Biochemist: The target is a DUF982 domain-containing protein from the Rhizobium/Agrobacterium group: MRNLDEPALPPHIRRDWDKMHRMKTFLEKTFGPTELAIVETALGEWIDEANVERQSPEAELAAAIVINLFREGNDTVPAMRKAISAHRGLNDLRHP

The starting nanobody, numbered sequentially along its chain: QVQLVESGGGSVQPGESLRLSCQASGRISNFYLMAWYRQAPGKQRELVARIYSVGDTDYGDSAWGRFTISRDNTRNTVYLQMTSLNVEDTAVYYCNGKLSVFSPNPERYTYWGRGTQVTVSS

Predicted structure:
């Protein structure tokens, strides 16, 4: 058994963390550290500007969107910034 | 869990240089953004310089190409090289770090150091 003493978190908070960890692992295995840093920078900037909680469904969805934008060929921070600013789904997620 | 500790502050004369250091107790690669801010008496805290995990940098207006931010991941340290200092640069300088969204469930997203005093007097 992994850990009986691990604190019990509300299911949605725990699941959001698990998904982010899996996304990081996927990125590390698929792209490498330079590409991970690009995604981290672009997503971190967006979260900071959007005033979105890091452990939230909004942050989880934003991470998936930013990863897809990277996979579509936006492989630099300037390209990601441009793609993010134009993405309606990300703009709709910003703090109301 | 993570501490940011500034050093290198002190008293200098106008025109002189100082190098500030900010050492983290954890890996600075876990921060997507690290920055130097400053606050002079009676003024709001303002951005001086920031450096992203990818290496890109931005500078506040107060830096005027006189300051350079850099990082050394192996020493877990971010530096602020300040040159051509003037009396308006007198302030407490603070190190700031914002964690990557992918960092393991941290207690907080943003970390601040306690500050280091820089005094420029003629």
């Amino acid at each position: 058994m992994r850990n009986l003493d691990e604190p019990a978190l509300p299911p949605h908070i725990r699941r959001d963390w698990d998904k982010m960890h899996r996304m990081k692992t996927f990125l590390e295995k698929t792209f490498g550290p330079t590409e991970l840093a690009i995604v981290e920078t672009a997503l971190g900037e967006w979260i900071d500007e959007a005033n979105v909680e890091r452990q939230s469904p909004e942050a989880e969805l934003a991470a998936a969107i930013v990863i897809n934008l990277f996979r579509e060929g936006n492989d630099t921070v300037p390209a990601m910034r441009k793609a993010i600013s134009a993405h309606r789904g990300l703009n709709d997620l910003r703090h109301p | 869990q993570v501490q940011l500790v500034e050093s290198g502050g002190g008293s200098v004369q106008p025109g002189e240089s100082l190098r500030l250091s900010c050492q983290a107790s954890g890996r600075i690669s876990n921060f997507y953004l690290m920055a130097w801010y400053r606050q002079a008496p009676g003024k709001q805290r303002e951005l001086v310089a920031r450096i992203y995990s990818v290496g890109d940098t931005d500078y506040g207006d107060s830096a005027w190409g006189r300051f350079t931010i850099s990082r050394d991941n192996t020493r877990n340290t971010v530096y602020l090289q300040m040159t051509s200092l003037n009396v308006e640069d007198t302030a407490v300088y603070y190190c700031n770090g914002k964690l990557s969204v992918f960092s393991p469930n941290p207690e907080r997203y943003t970390y601040w150091g306690r500050g280091t005093q820089v005094t420029v007097s003629s």

Structural biologist: None of these binders has been made or assayed, so all structures and binding effects are predictions.

Biochemist: What happens with Ser103 to Gly and Pro106 to His, in the nanobody's CDR3?

Structural biologist: The variant ranks level with the starting design, which remains the template for further replacements. Ser103 only grazes the target's Trp17, and glycine makes no steady contact. His106 turns a light touch on the target's Gln55 into a backbone hydrogen bond, and the pose shifts, with no net benefit.

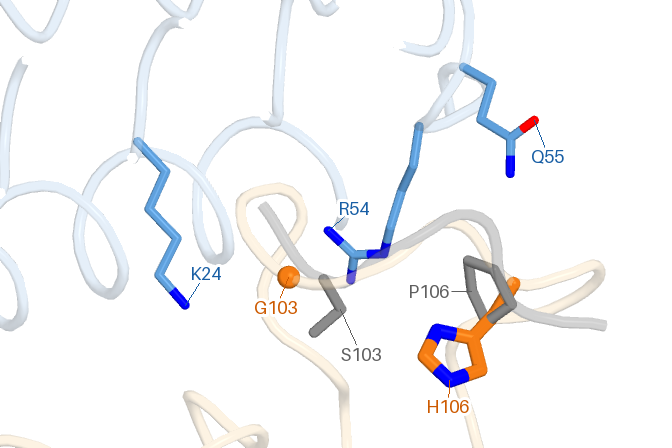
Ser103 to Gly and Pro106 to His, with old side chains gray, new ones orange and target Lys24, Arg54 and Gln55 blue. Only one of the repeated predictions is pictured each time, with dashes for its possible hydrogen bonds; the text goes by what most predictions agree on, which may be fewer bonds.

Biochemist: And Tyr32 to Phe, in CDR1?

Structural biologist: That ranks lower. Tyr32 lies against the target's helical Glu40, Thr41 and Gly44 and hydrogen-bonds to the Gly44 backbone. Phenylalanine keeps the ring but yields no reliable pose, suggesting that the hydroxyl matters.

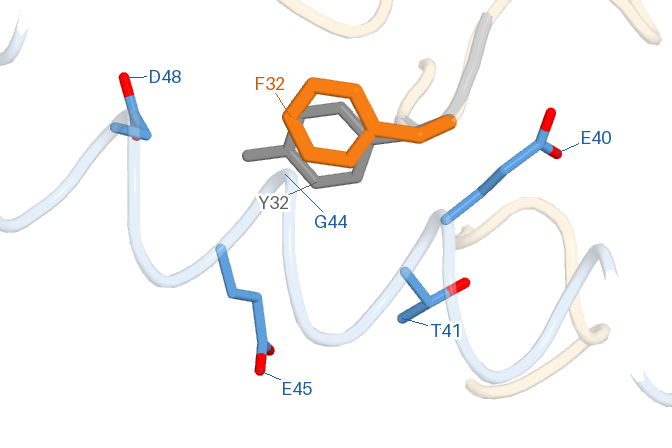
Tyr32 to Phe, overlaid on the template's pose, near target Glu40, Thr41 and Gly44.

Biochemist: How about Val54 to Gly in CDR2, with Asn105 to Asp in CDR3?

Structural biologist: The pair is inferior by the score. The nanobody's Val54 covers a hydrophobic patch of target Ala37, Ile38 and Val77, while Asn105 rests on Trp17 and hydrogen-bonds to Gln55. The variant's placement is uncertain, and either replacement could be responsible.

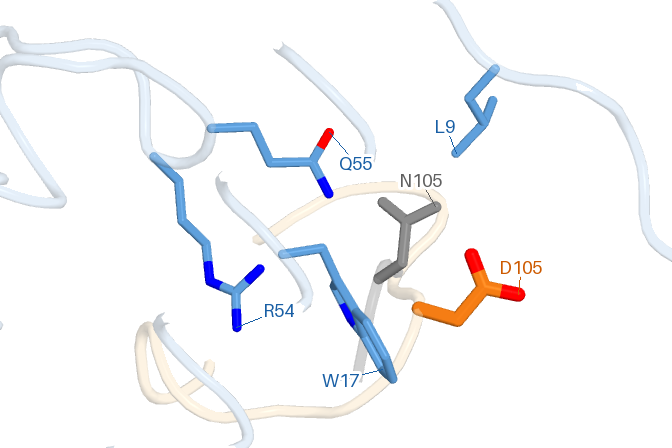
Asn105 to Asp, overlaid on the template's pose, near target Trp17 and Gln55.

Biochemist: What does Asn105 to Asp do alone?

Structural biologist: It ranks about the same as the template. Aspartate loses the bond to the target's Gln55 and just brushes Trp17, so those contacts look dispensable. That points to the missing valine as the likelier problem in the pair, since glycine has no side chain to cover the patch.

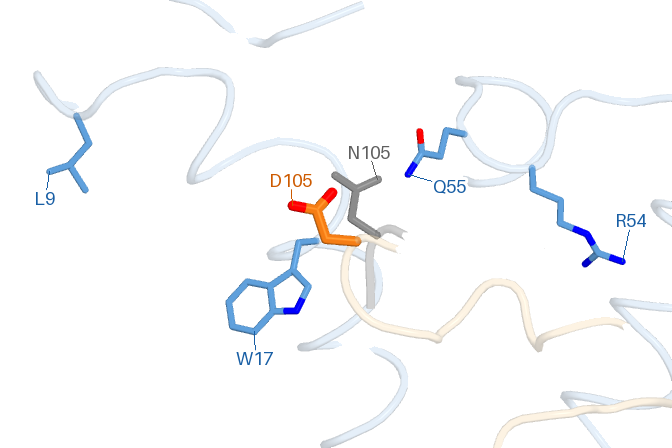
Asn105 to Asp near target Trp17 and Gln55.

Biochemist: What about Asp56 to Glu, in CDR2?

Structural biologist: This ranks better and becomes the template. Asp56 has no steady partner, whereas Glu56 forms a salt bridge with the target's Arg81, probably because the extra methylene brings the charge within reach. The pose also shifts, settling the nanobody's Tyr32 against target Asp48 and its Pro104 against Trp17.

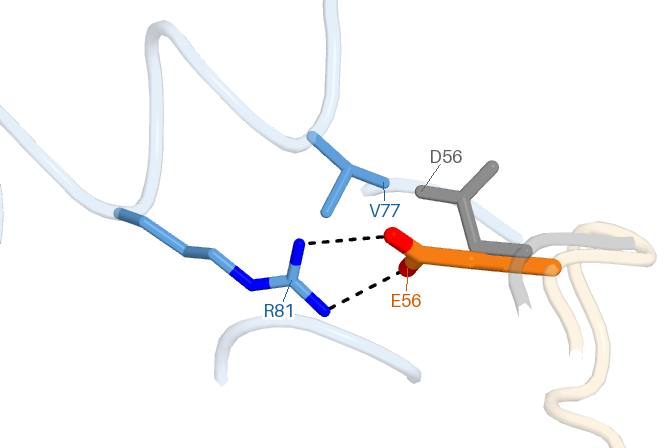
Asp56 to Glu near target Val77 and Arg81.

Biochemist: Suppose we combine Tyr52 to Leu in CDR2 with Ser100 to Lys in CDR3.

Structural biologist: The variant ranks far lower. In the template, Tyr52 sits on the target's Thr41 and hydrogen-bonds to Glu45, and Ser100 hydrogen-bonds to Glu40. Leucine cannot make the tyrosine's bond, and lysine, though opposite in charge to Glu40, may be too long here. No dependable pose emerges, and the effects cannot be separated.

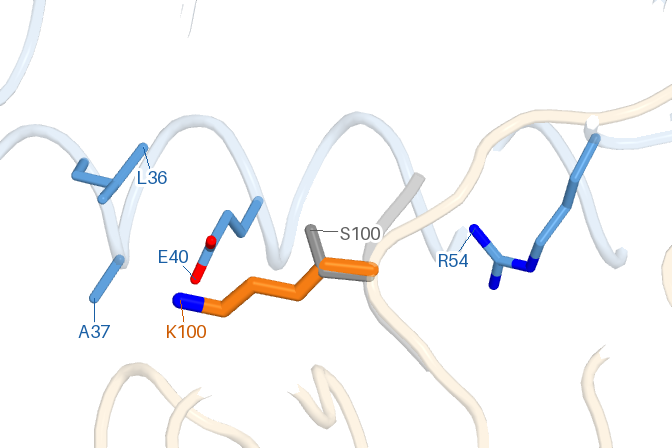
Ser100 to Lys, overlaid on the template's pose, near target Glu40 and Arg54.

Biochemist: And Phe102 to Asp, in CDR3?

Structural biologist: It is far inferior by the score. Phe102 fills a largely hydrophobic pocket among the target's helices, lined by Met20, Met23, Lys24, Leu27, Val39, Glu40, Leu43 and Ala63. Aspartate would leave much of that space empty and bury a charge, which plausibly explains why the variant has no convincing placement.

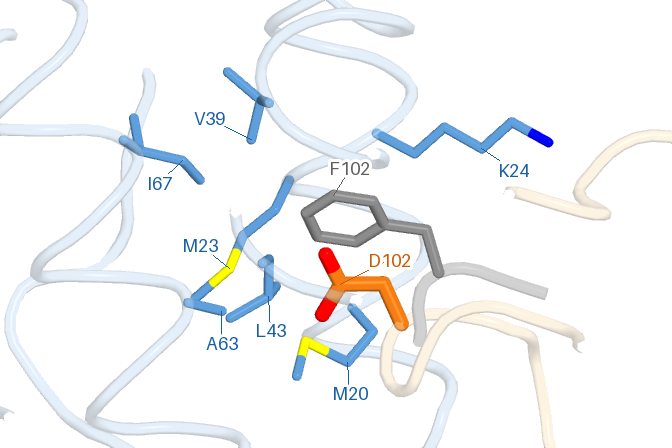
Phe102 to Asp, overlaid on the template's pose, near target Met20, Met23, Val39 and Leu43.

Biochemist: How do Ser29 to Gly in CDR1 and Val101 to Ile in CDR3 fare?

Structural biologist: They rank on a par with the template, which stays. Neither residue at position 29 holds a steady contact. Ile101 keeps the valine's packing on target Met20, Leu43 and Ile47 but loses Arg54, while the nanobody's Tyr32 and Phe102 shed some packing. The hydrophobic surface seems to accept a slightly larger branched side chain without rewarding it.

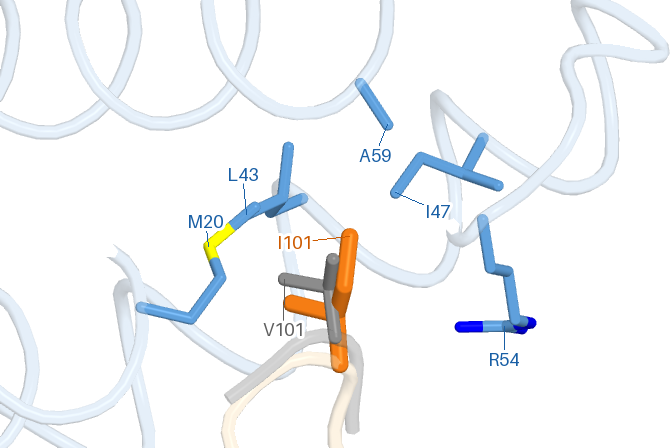
Val101 to Ile near target Met20, Leu43, Ile47 and Arg54.

Biochemist: What comes of Tyr32 to Thr?

Structural biologist: It ranks much worse. In this template, Tyr32 spans the target's Thr41, Gly44, Glu45 and Asp48, hydrogen-bonding to Asp48 and the Gly44 backbone. With threonine, the binding mode is unresolved. It has a hydroxyl, but presumably lacks the reach and the flat ring that can lie over a helix at a glycine.

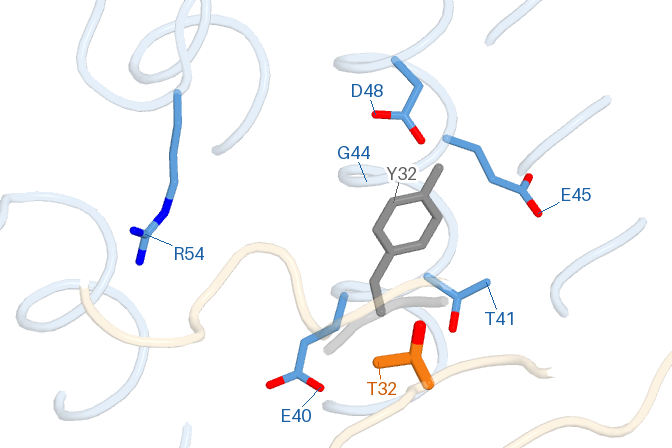
Tyr32 to Thr near target Thr41, Gly44, Glu45 and Asp48.

Biochemist: And Ser103 to Phe?

Structural biologist: The ranking is essentially unchanged, so the template stays. Serine skims the target's Trp17, and the ring finds no lasting partner. Elsewhere, the nanobody's Tyr32 loses packing on Asp48, and Phe102 on Met23. With both glycine and phenylalanine tolerated, position 103 appears to contribute little.

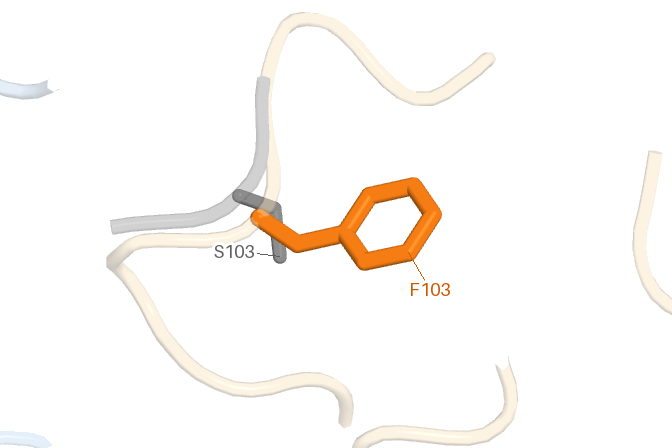
Ser103 to Phe, with no target residue close enough to draw.

Biochemist: What if Ser29 to Gly accompanies Tyr32 to Ile?

Structural biologist: That ranks far below the template. Ser29 has no steady contact to lose, but isoleucine offers neither the ring nor the hydroxyl that Tyr32 uses at the target's Gly44 and Asp48, and the pose becomes unreliable. Since Gly29 is tolerated in an earlier variant, Ile32 is the likely cause.

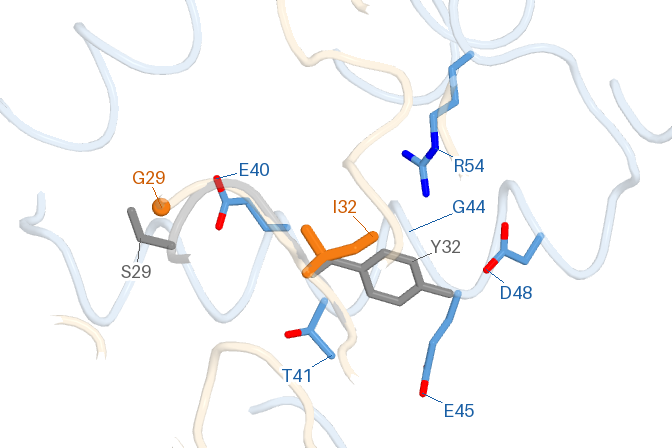
Tyr32 to Ile and Ser29 to Gly, overlaid on the template's pose, near target Gly44 and Asp48.

Biochemist: How about Val101 to Lys with Tyr109 to Glu, both in CDR3?

Structural biologist: By the score, this is greatly inferior. Val101 nestles against target Met20, Leu43, Ile47 and Arg54, and Tyr109 also leans on Arg54. The variant cannot be placed with confidence. Lysine would put a positive charge on a hydrophobic surface beside an arginine, while glutamate gives up the aromatic packing; either could hurt.

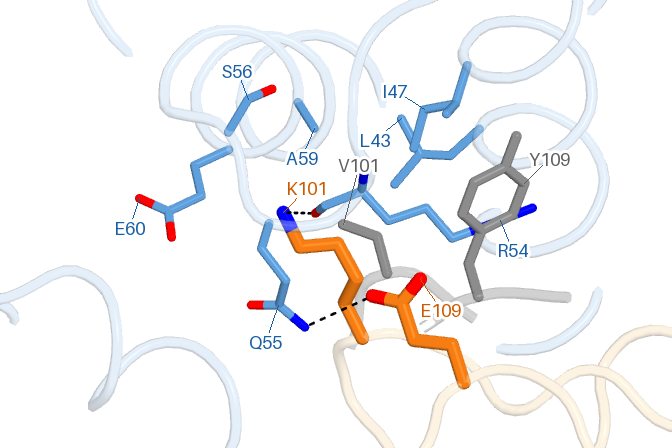
Val101 to Lys and Tyr109 to Glu near target Leu43, Ile47 and Arg54.

Biochemist: And Lys98 to Leu with Tyr109 to Trp, in the same loop?

Structural biologist: The combination ranks far worse. Lys98 forms a salt bridge with the target's Asp48, which leucine cannot do, and tryptophan might crowd Arg54 where Tyr109 fits. Without a trustworthy pose or separate variants, both explanations remain open.

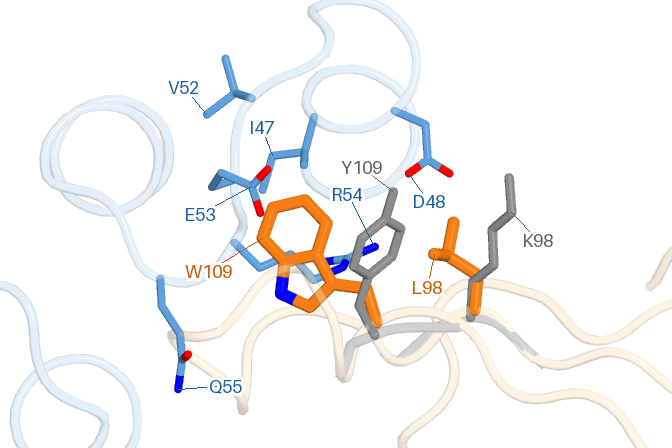
Lys98 to Leu and Tyr109 to Trp, overlaid on the template's pose, near target Asp48 and Arg54.

Biochemist: What does Pro106 to Leu do?

Structural biologist: It ranks much like the template and is not kept. Proline and leucine both make only glancing contact with the target's Gln55, and the nanobody's Phe102 loses its touch on Ala63. This peripheral position seems permissive.

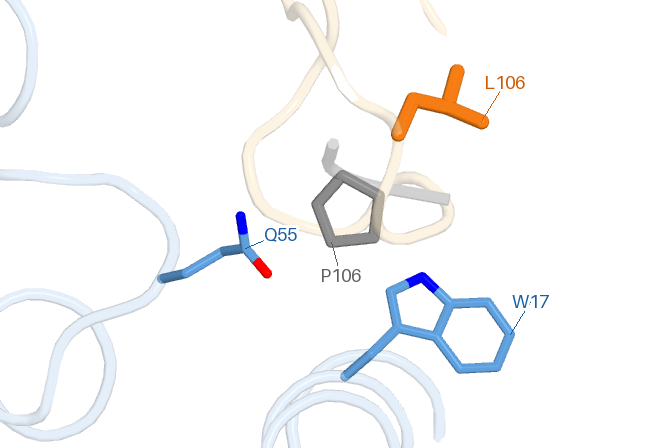
Pro106 to Leu near target Trp17 and Gln55.

Biochemist: How does Ser53 to Leu in CDR2 do alongside Ser100 to Asn?

Structural biologist: The variant is superior by the score and takes over as the template. Ser53 hydrogen-bonds to the target's Thr41, whereas Leu53 lies against Ala37 and Glu40. Asn100 stays against Glu40 without the serine's hydrogen bond. The nanobody's Val54 gains a backbone bond to Thr41, and Tyr52 loses its bond to Glu45. Fuller coverage of the helix may help, but neither replacement can be credited alone.

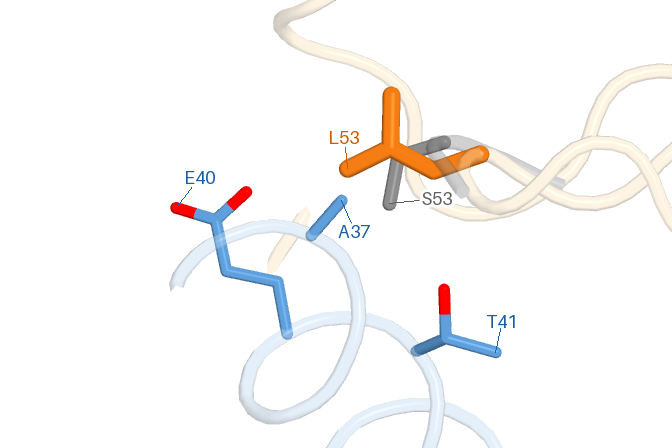
Ser53 to Leu near target Ala37, Glu40 and Thr41.

Biochemist: What about Asn100 to Val?

Structural biologist: It ranks much lower. Asn100 rests on the target's Glu40, and with valine no credible pose is found. A nonpolar side chain that branches beside the backbone may suit this charged neighborhood, or the loop's shape, less well than serine or asparagine.

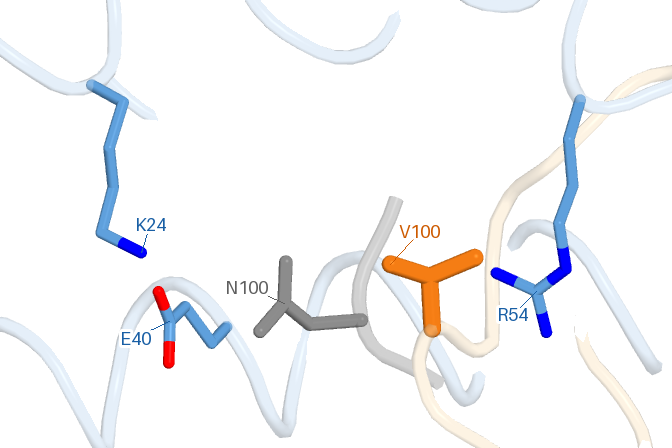
Asn100 to Val, overlaid on the template's pose, near target Lys24, Glu40 and Arg54.

Biochemist: And Tyr52 to Thr?

Structural biologist: That ranks about even, leaving the template in place. Threonine contacts the target's Thr41 as tyrosine does, although the nanobody's Val54 loses its hold on Thr41 and Glu56 comes near the like-charged Glu45. The ring seems unnecessary here, which casts some suspicion on Lys100 in the earlier pairing with Leu52.

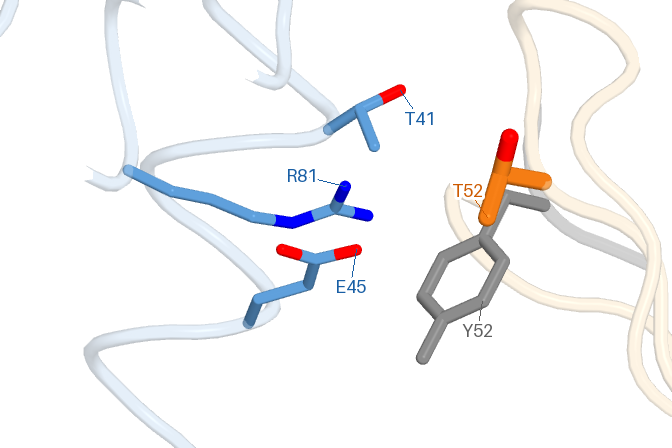
Tyr52 to Thr near target Thr41, Glu45 and Arg81.

Biochemist: What happens with Leu99 to Gly, in CDR3?

Structural biologist: It ranks far higher and becomes the template. Both residues hydrogen-bond to the target's Arg54 through the backbone, so that contact doesn't explain the gain. Elsewhere, the nanobody's Val101 gains a backbone bond to Glu40 and Tyr52 recovers its bond to Glu45. Meanwhile Leu53 leaves Glu40, and the bonds from Val54 to Thr41 and Asn105 to Gln55 disappear. Glycine's freedom may let the loop seat better.

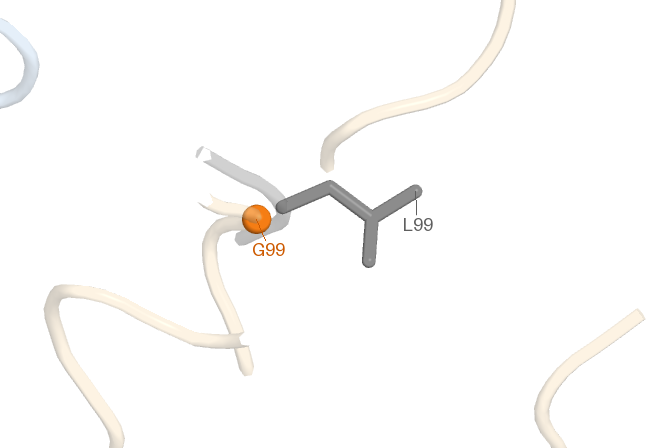
Leu99 to Gly, with no target residue close enough to draw.

Biochemist: And Lys98 to Tyr with Val101 to Met?

Structural biologist: This variant is markedly inferior by the score. Lys98 now scarcely reaches the target's Asp48, while Val101 bonds to Glu40 through its backbone and packs against Leu43, Ile47 and Arg54. The new pose is doubtful. A bulky tyrosine or a longer, unbranched methionine could disturb the loop, but neither is tested alone.

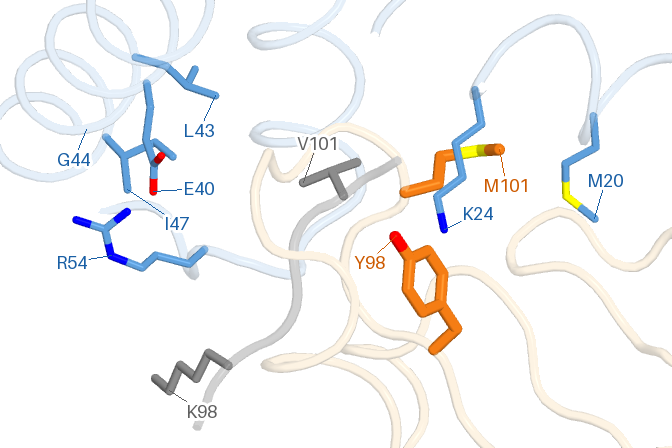
Lys98 to Tyr and Val101 to Met near target Glu40, Leu43, Ile47 and Arg54.

Biochemist: Which design is best overall?

Structural biologist: The one carrying Ser53 to Leu, Asp56 to Glu, Leu99 to Gly and Ser100 to Asn. It ranks far better than the start, and its predicted interface is confident: QVQLVESGGGSVQPGESLRLSCQASGRISNFYLMAWYRQAPGKQRELVARIYLVGETDYGDSAWGRFTISRDNTRNTVYLQMTSLNVEDTAVYYCNGKGNVFSPNPERYTYWGRGTQVTVSS

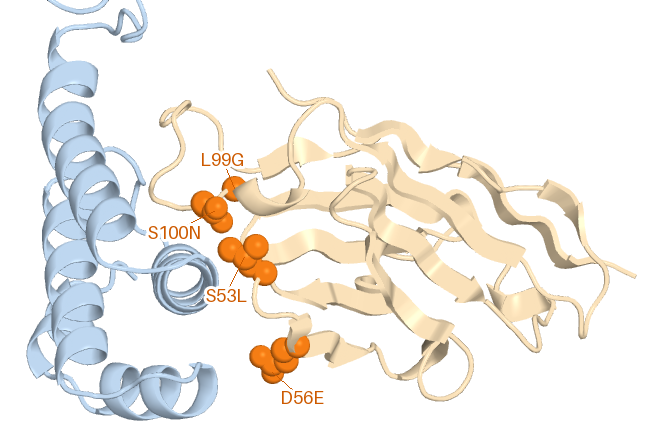
The final complex, with the target pale blue, the nanobody pale orange and changed side chains as orange spheres.

Biochemist: So what does this target want from a binder?

Structural biologist: The predictions favor hydrophobic anchors among its helices, with polar contacts around them. The nanobody's Phe102 fills the pocket by target Met20, Met23, Leu27 and Leu43. Position 101 suits valine or isoleucine against Leu43 and Ile47, and Val54 covers Ala37, Ile38 and Val77. Tyr32 appears to need both ring and hydroxyl for the target's Gly44 and Asp48.

Around these, they favor Glu56 reaching the target's Arg81, glycine at 99, and Leu53 together with a small polar Asn100 along the helix bearing Ala37 and Glu40. Binder positions 29, 52, 103, 105 and 106 look more forgiving.

They argue against replacing Tyr32, putting aspartate in the Phe102 pocket or placing valine at 100. Glycine at 54, lysine at 100, lysine or methionine at 101, and replacements of Lys98 or Tyr109 also deserve caution, though that evidence comes only from paired changes.